# Designing a minibinder against a pithovirus Atg8-like protein

The target was the ubiquitin-like autophagy protein Atg8 from pithoviruses.

Target sequence: MQNRVSDIQEVISKHPDKVPVILIDRLGIMKSTRYITPRDQHVSEFLFHIRKRTVLRENEALFLFVGNTIPLTSQTMGSLYDKYKGVDLMLTMRVEKENSFGYHE

Starting binder: MKLTEEQIFVIAVNRFQYLMYLAELRGIDARKLLRSSRFFRRRVRELARRKGLSEEEILRLIRREFRKTYRSFRRRFFRRQ

Co-folded model of the target and the binder:
Amino acid sequence: MQNRVSDIQEVISKHPDKVPVILIDRLGIMKSTRYITPRDQHVSEFLFHIRKRTVLRENEALFLFVGNTIPLTSQTMGSLYDKYKGVDLMLTMRVEKENSFGYHE
Amino acid sequence: MKLTEEQIFVIAVNRFQYLMYLAELRGIDARKLLRSSRFFRRRVRELARRKGLSEEEILRLIRREFRKTYRSFRRRFFRRQ
Repeated sequence: MQNRVSDIQEVISKHPDKVPVILIDRLGIMKSTRYITPRDQHVSEFLFHIRKRTVLRENEALFLFVGNTIPLTSQTMGSLYDKYKGVDLMLTMRVEKENSFGYHE
Repeated sequence: MKLTEEQIFVIAVNRFQYLMYLAELRGIDARKLLRSSRFFRRRVRELARRKGLSEEEILRLIRREFRKTYRSFRRRFFRRQ
């Protein structure tokens, strides 16, 4: 317990170009909820990356919340991390899906 | 209000990006796929209403935003098909 923040600090120190992310997956759709991702990666690119690790149907939309906001596509994961990281030194985001794909053929 | 105009735009751009990926992956006409996506059409209509622009103008804004990340997007999605 006392070493969890220390362990994350060590990872950050060894990988200064990356940020640690944890996803809240209340839907149970993610195969993995812990990520270390490049600071310069755009949010849209992160979304595409994590979608490949879901059990979503192709017609289902995936999006993220950071607190009560949805991050901009042009923001970097690093800028989000710097703004929103918690006391655990993790960027925590909530994963949501939307079932409103209108093609039924 | 549950979503801001900027947030709706972000969602629309992200959906556009996914539909472009899906169209290429499946060899589908991208225009057909965009027309069939009720989620994407709803966001475009809502943006048009909020910004006081036509849906065609909204689509141009979305395409412009998509182009900013296109090369990175293509590299990550289509590295070795």

All structures and binding outcomes here were computed, not measured.

## Step 1

Changing V to W at position 10, N to D at position 14 and L to S at position 33 worsened predicted binding. Neither this variant nor the starting binder could be placed reliably on the target, so contacts offered no explanation. The starting design stayed.

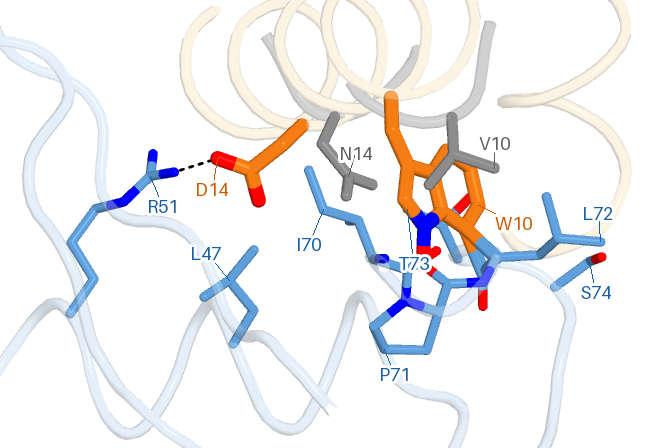
Binder substitutions V to W at position 10 and N to D at position 14 (old side chains gray, new orange), with target L47, I70 and T73 in blue. Throughout, dashed lines are the polar contacts of just the one model drawn; a bond that most other predictions lack is treated as absent in the text.

## Step 2

After V to I at position 10, Y to W at position 18 and S to N at position 37, the binder gained predicted affinity. A defined pose emerged along helix 1: I10 lay against target I70, P71 and L72, while W18 met target F48 and R51 and hydrogen-bonded to the target's E58 backbone. Binder N37, in a loop, made no lasting contact. All three were kept, their contributions unresolved.

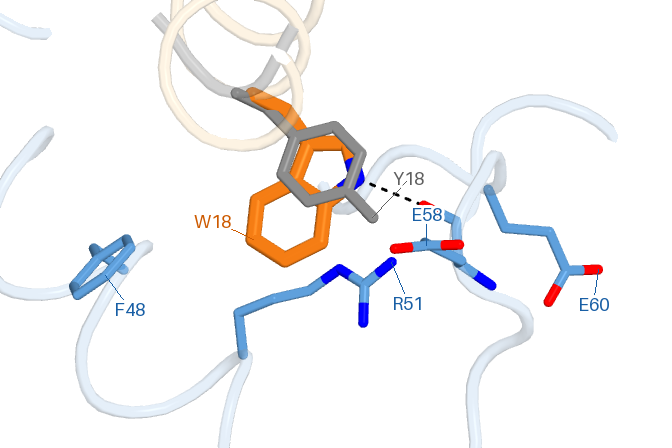
Y to W at binder position 18, with target F48, R51 and E58.

## Step 3

Substituting N to L at position 14 improved modelled binding and was carried forward. The asparagine had touched only target L47, whereas leucine also reached target S44 and T73. A nonpolar side chain probably filled this patch better, outweighing the hydrogen bonds lost by binder W18 and T69.

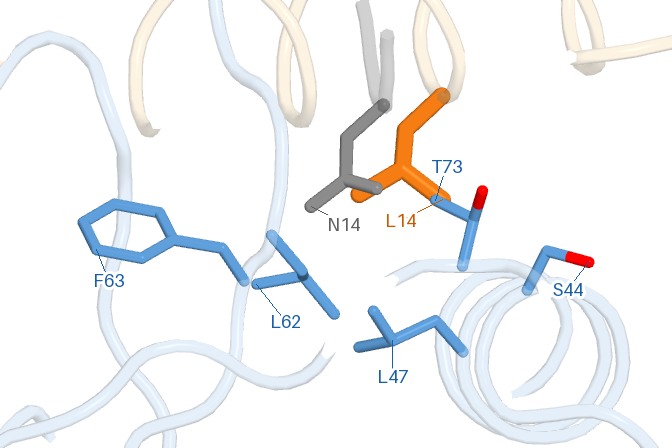
N to L at binder position 14, with target S44, L47 and T73.

## Step 4

With L to N at position 14, R to H at position 15 and E to H at position 24, predicted engagement faded, and the set was dropped. Binder N14 retreated to target L47 alone, and H15 lacked arginine's salt bridge to target E98. Position 24 stayed off the interface.

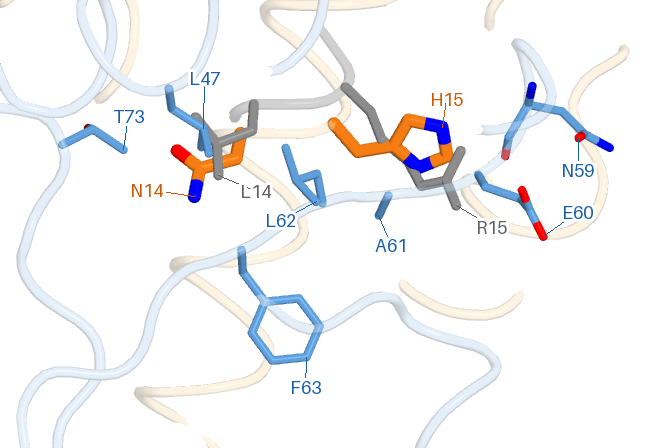
R to H at binder position 15 and L to N at position 14, with target L47, N59 and A61.

## Step 5

Computed affinity following I to M at position 11, F to I at position 39 and F to S at position 73 turned out lower. Binder M11 added target F101 to its contacts, but I39 in helix 3 left target E58 and N59, and S73 in helix 4 lost target F48. Removing the rings plausibly cost more than methionine offered. None was kept.

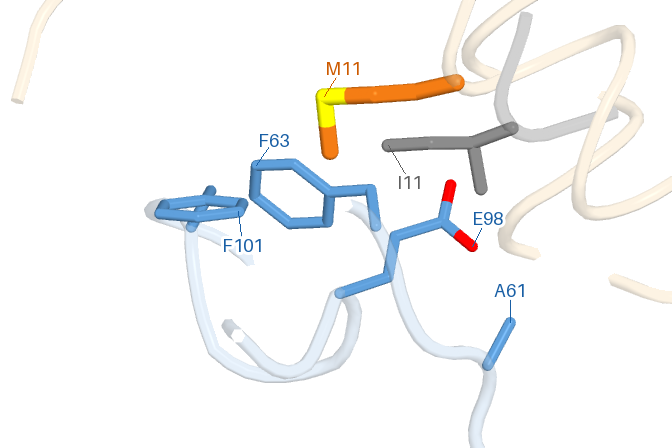
I to M at binder position 11, with target F63, E98 and F101.

## Step 6

For R to E at position 63, the prediction was better binding, making this the best design so far. Neither side chain at this helix 4 position held a target contact, so the interface did not explain the gain.

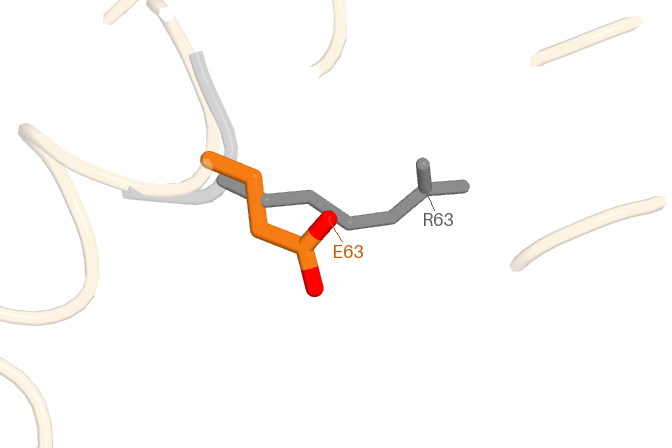
R to E at binder position 63, with no target residue near enough to draw.

## Step 7

After R to H at position 15 alone, the binder showed a large loss in predicted affinity, and arginine stayed. Histidine still touched target A61 but lost the salt bridge to target E98 and the hydrogen bond to the target's N59 backbone. Shorter and mostly neutral, it apparently could not replace interactions that mattered in this particular background.

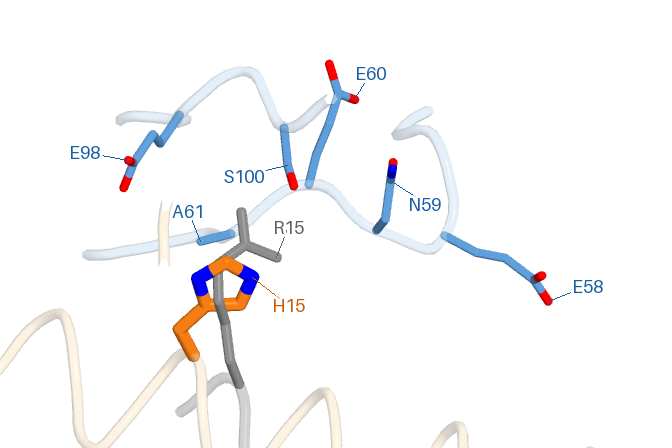
R to H at binder position 15, with target N59, A61 and E98.

## Step 8

Changing F to L at position 39 reduced modelled binding and was discarded. The ring had spanned target N59, S100 and F101, while leucine retained only S100, suggesting poorer coverage of these target loops.

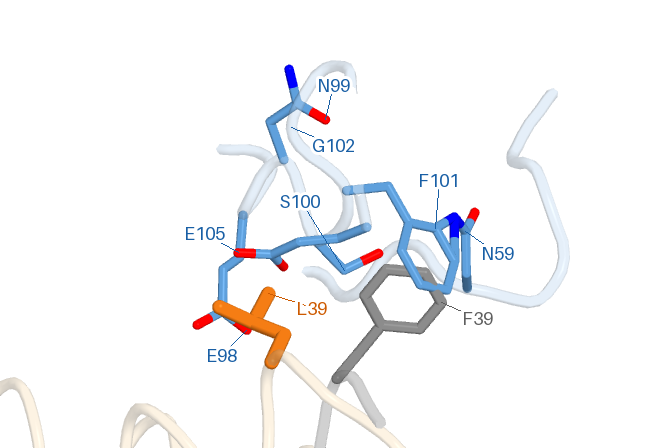
F to L at binder position 39, with target N59, S100 and F101.

## Step 9

With Q to K at position 7, R to H at position 15 and L to Y at position 59, predicted engagement strengthened, and all three were adopted. Binder K7 rested on target I70 as glutamine had, Y59 made no steady contact, and H15 gave up arginine's interactions, merely grazing target E58. Binder R43 newly reached target F101, but the contacts did not clearly explain the gain. Arginine at position 15 was evidently dispensable in this combination.

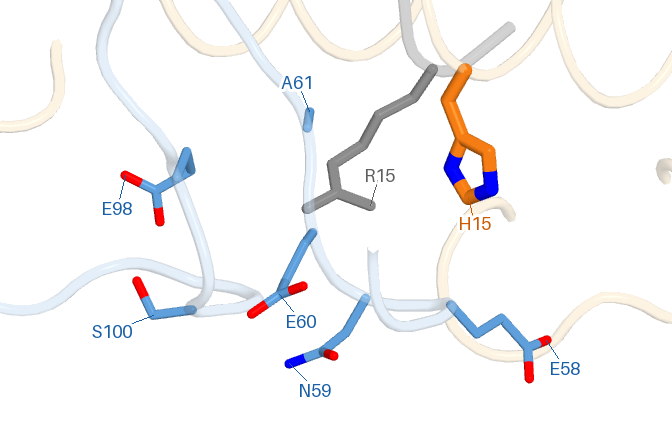
R to H at binder position 15, with target E58, N59 and E98.

## Step 10

Predicted affinity following F to L at position 39 came out lower in this new background too, so phenylalanine remained. Both side chains contacted target E58 and N59. The preference may therefore have reflected the ring's broader surface, since the partners were unchanged.

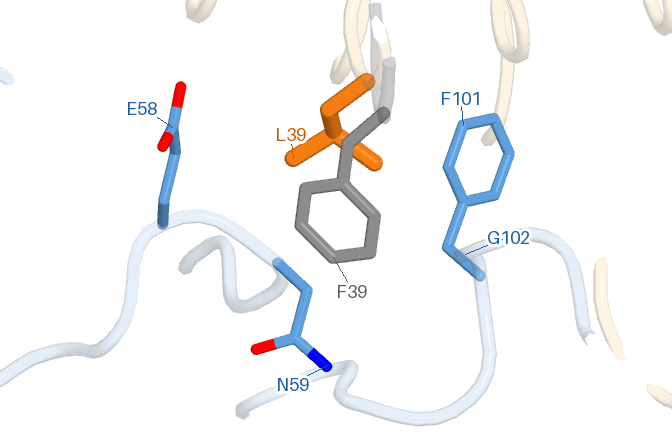
F to L at binder position 39, with target E58, N59 and F101.

## Step 11

Combining R to V at position 42, F to H at position 73 and R to E at position 76 made predicted binding much worse. Binder V42 shifted from target F101 to Y103, H73 lost target F48, and E76 gave up salt bridges to target D40 and E45, turning to target H49. Repulsion from that acidic patch probably contributed, although no substitution was isolated. All were dropped.

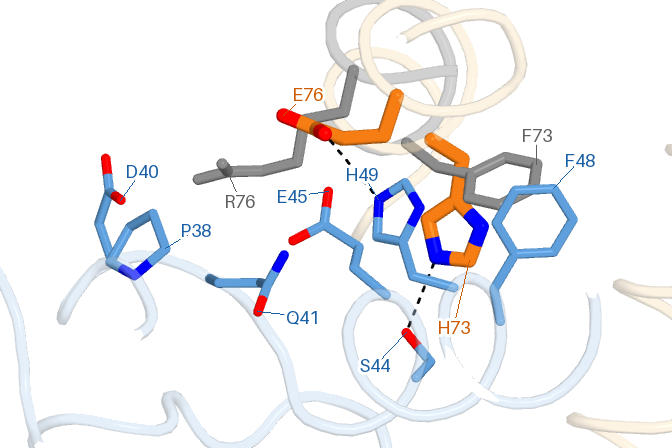
R to E at binder position 76 and F to H at position 73, with target D40, E45, F48 and H49.

## Step 12

After K to S at position 68, predicted affinity fell sharply and the pose became unreliable, so lysine stayed. This helix 4 residue had leaned on target S74, a modest contact that hardly accounted for so large an effect.

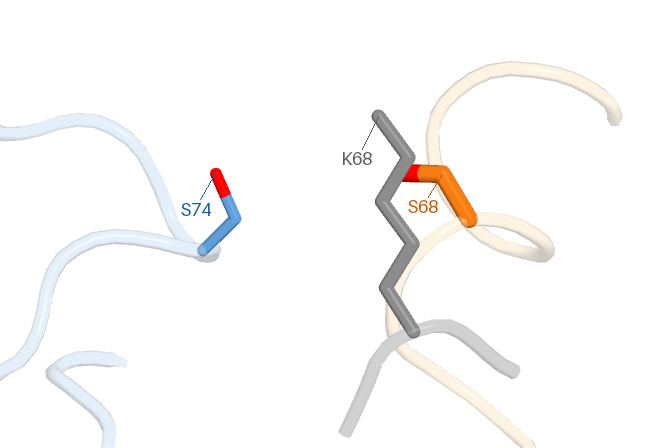
K to S at binder position 68, with target S74.

## Step 13

Substituting L to R at position 3 improved computed binding and was kept. Near the start of helix 1, leucine had brushed target E98, whereas arginine brushed target N68. Binder I10 also picked up target L72. These small shifts offered only a tentative explanation.

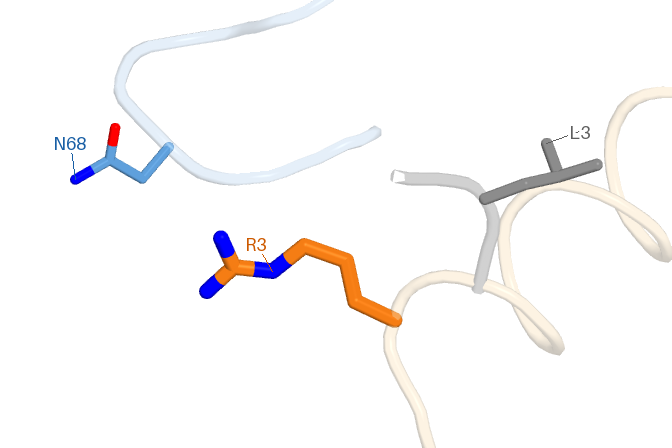
L to R at binder position 3, with target N68 and the old binder overlaid on the new pose.

## Step 14

With E to Q at position 6, R to E at position 60 and F to L at position 78, modelled engagement intensified, giving a new best design so far. Binder Q6 made glancing contact with target I70 and L72, while the two helix 4 positions remained off the interface. Removing a charge beside nonpolar residues may have helped, but the cause stayed unclear.

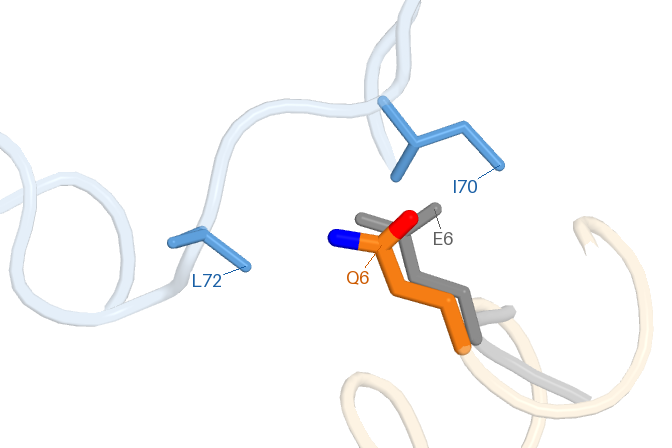
E to Q at binder position 6, with target I70 and L72.

## Step 15

Expected affinity following R to K at position 3, F to I at position 39 and R to H at position 76 was lower. Binder K3 lost the hydrogen bond arginine had by then formed with the target's N68 backbone, and I39 held only target N59. Binder H76 traded salt bridges with target D40 and E45 for a hydrogen bond to the latter. Any of these could have mattered, and none was retained.

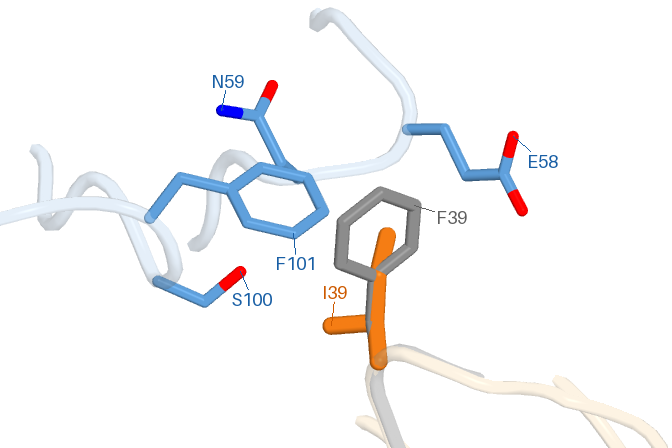
F to I at binder position 39, with target E58, N59 and F101.

## Step 16

For E to Y at position 46, predicted binding held roughly level. Neither residue at this helix 3 position engaged the target consistently, and glutamate stayed.

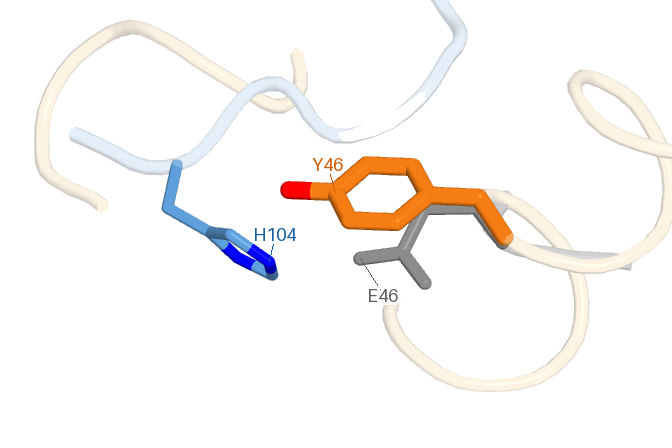
E to Y at binder position 46, with target H104.

## Step 17

After S to H at position 72, the binder lost predicted affinity. Serine had hydrogen-bonded to target E45, whereas histidine pressed against target D40, H42 and E45. Binder R76 also lost target Q41 and its salt bridge to target E45, so the bulkier ring probably crowded this polar network. Serine was retained.

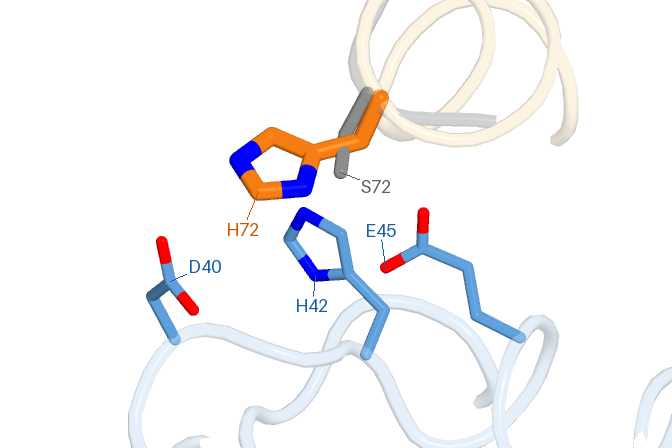
S to H at binder position 72, with target D40, H42 and E45.

## Step 18

Changing Q to T at position 17 greatly reduced modelled binding and was rejected. From helix 1, glutamine had hydrogen-bonded to both the backbone and side chain of target S44. Threonine, presumably too short to do so, only skimmed target F48. Binder R42 and F73 also lost packing against target F101 and E45, respectively.

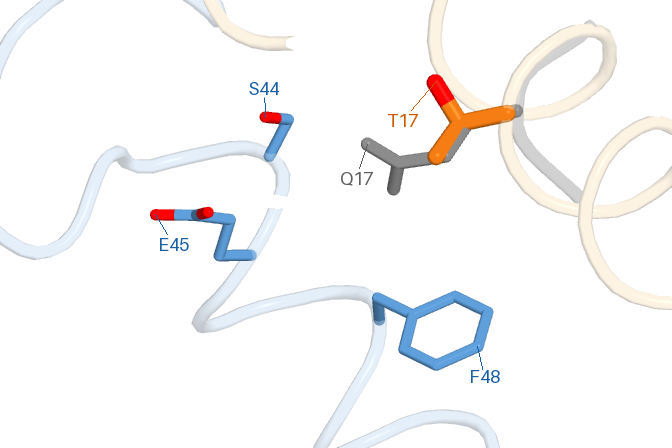
Q to T at binder position 17, with target S44, E45 and F48.

## Step 19

With I to L at position 10, predicted engagement remained about steady, and isoleucine stayed. Leucine kept target L72 and exchanged target I70 for T73, apparently an even trade between similar nonpolar side chains.

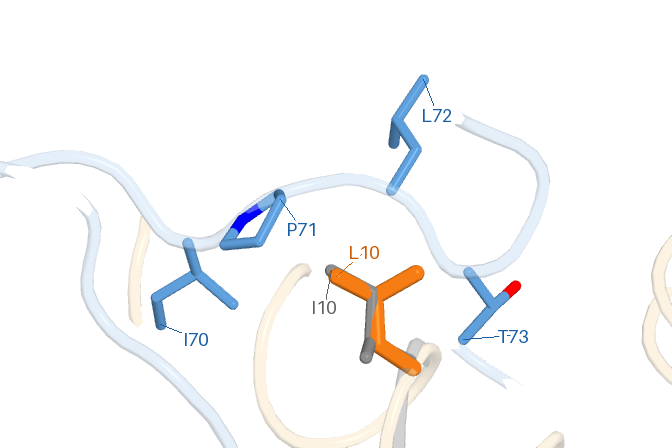
I to L at binder position 10, with target I70, L72 and T73.

## The final design and what the target wanted

The best design overall came from step 14, with a confidently modelled interface and far better predicted binding than the start.

Final binder: MKRTEQKIFIIAVLHFQWLMYLAELRGIDARKLLRSNRFFRRRVRELARRKGLSEEEIYELIEREFRKTYRSFRRRFLRRQ

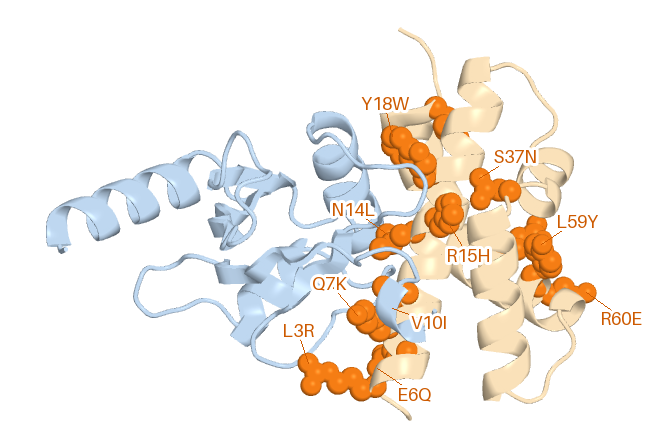
The final complex, with the target pale blue, the binder pale orange and side chains that differ from the start as orange spheres.

The predictions favored a largely nonpolar face on helix 1: isoleucine or leucine at position 10 against target L72, I11 against target F63, leucine at position 14 against target L47 and T73, and W18 against target F48 and R51. Within that face, position 17 called for glutamine's reach and hydrogen bonds to target S44. Near the tip, arginine was preferred at position 3, beside target N68.

On helix 3, the models favored phenylalanine at position 39 against the target loops bearing N59 and F101. On helix 4, they favored K68 beside target S74, a small hydrogen-bonding residue at position 72 for target E45, F73 on target F48, and R76 facing target D40 and E45. Support for binder I11, W18, F73 and R76 came only from contacts and combined substitutions.

The changes to avoid, by these predictions, were shortening binder residue 17 or 68, making position 14 polar, replacing the ring at 39 with an aliphatic side chain, enlarging residue 72 and, probably, removing the positive charge at 76. Histidine at position 15 depended on context, being costly alone yet part of the best design.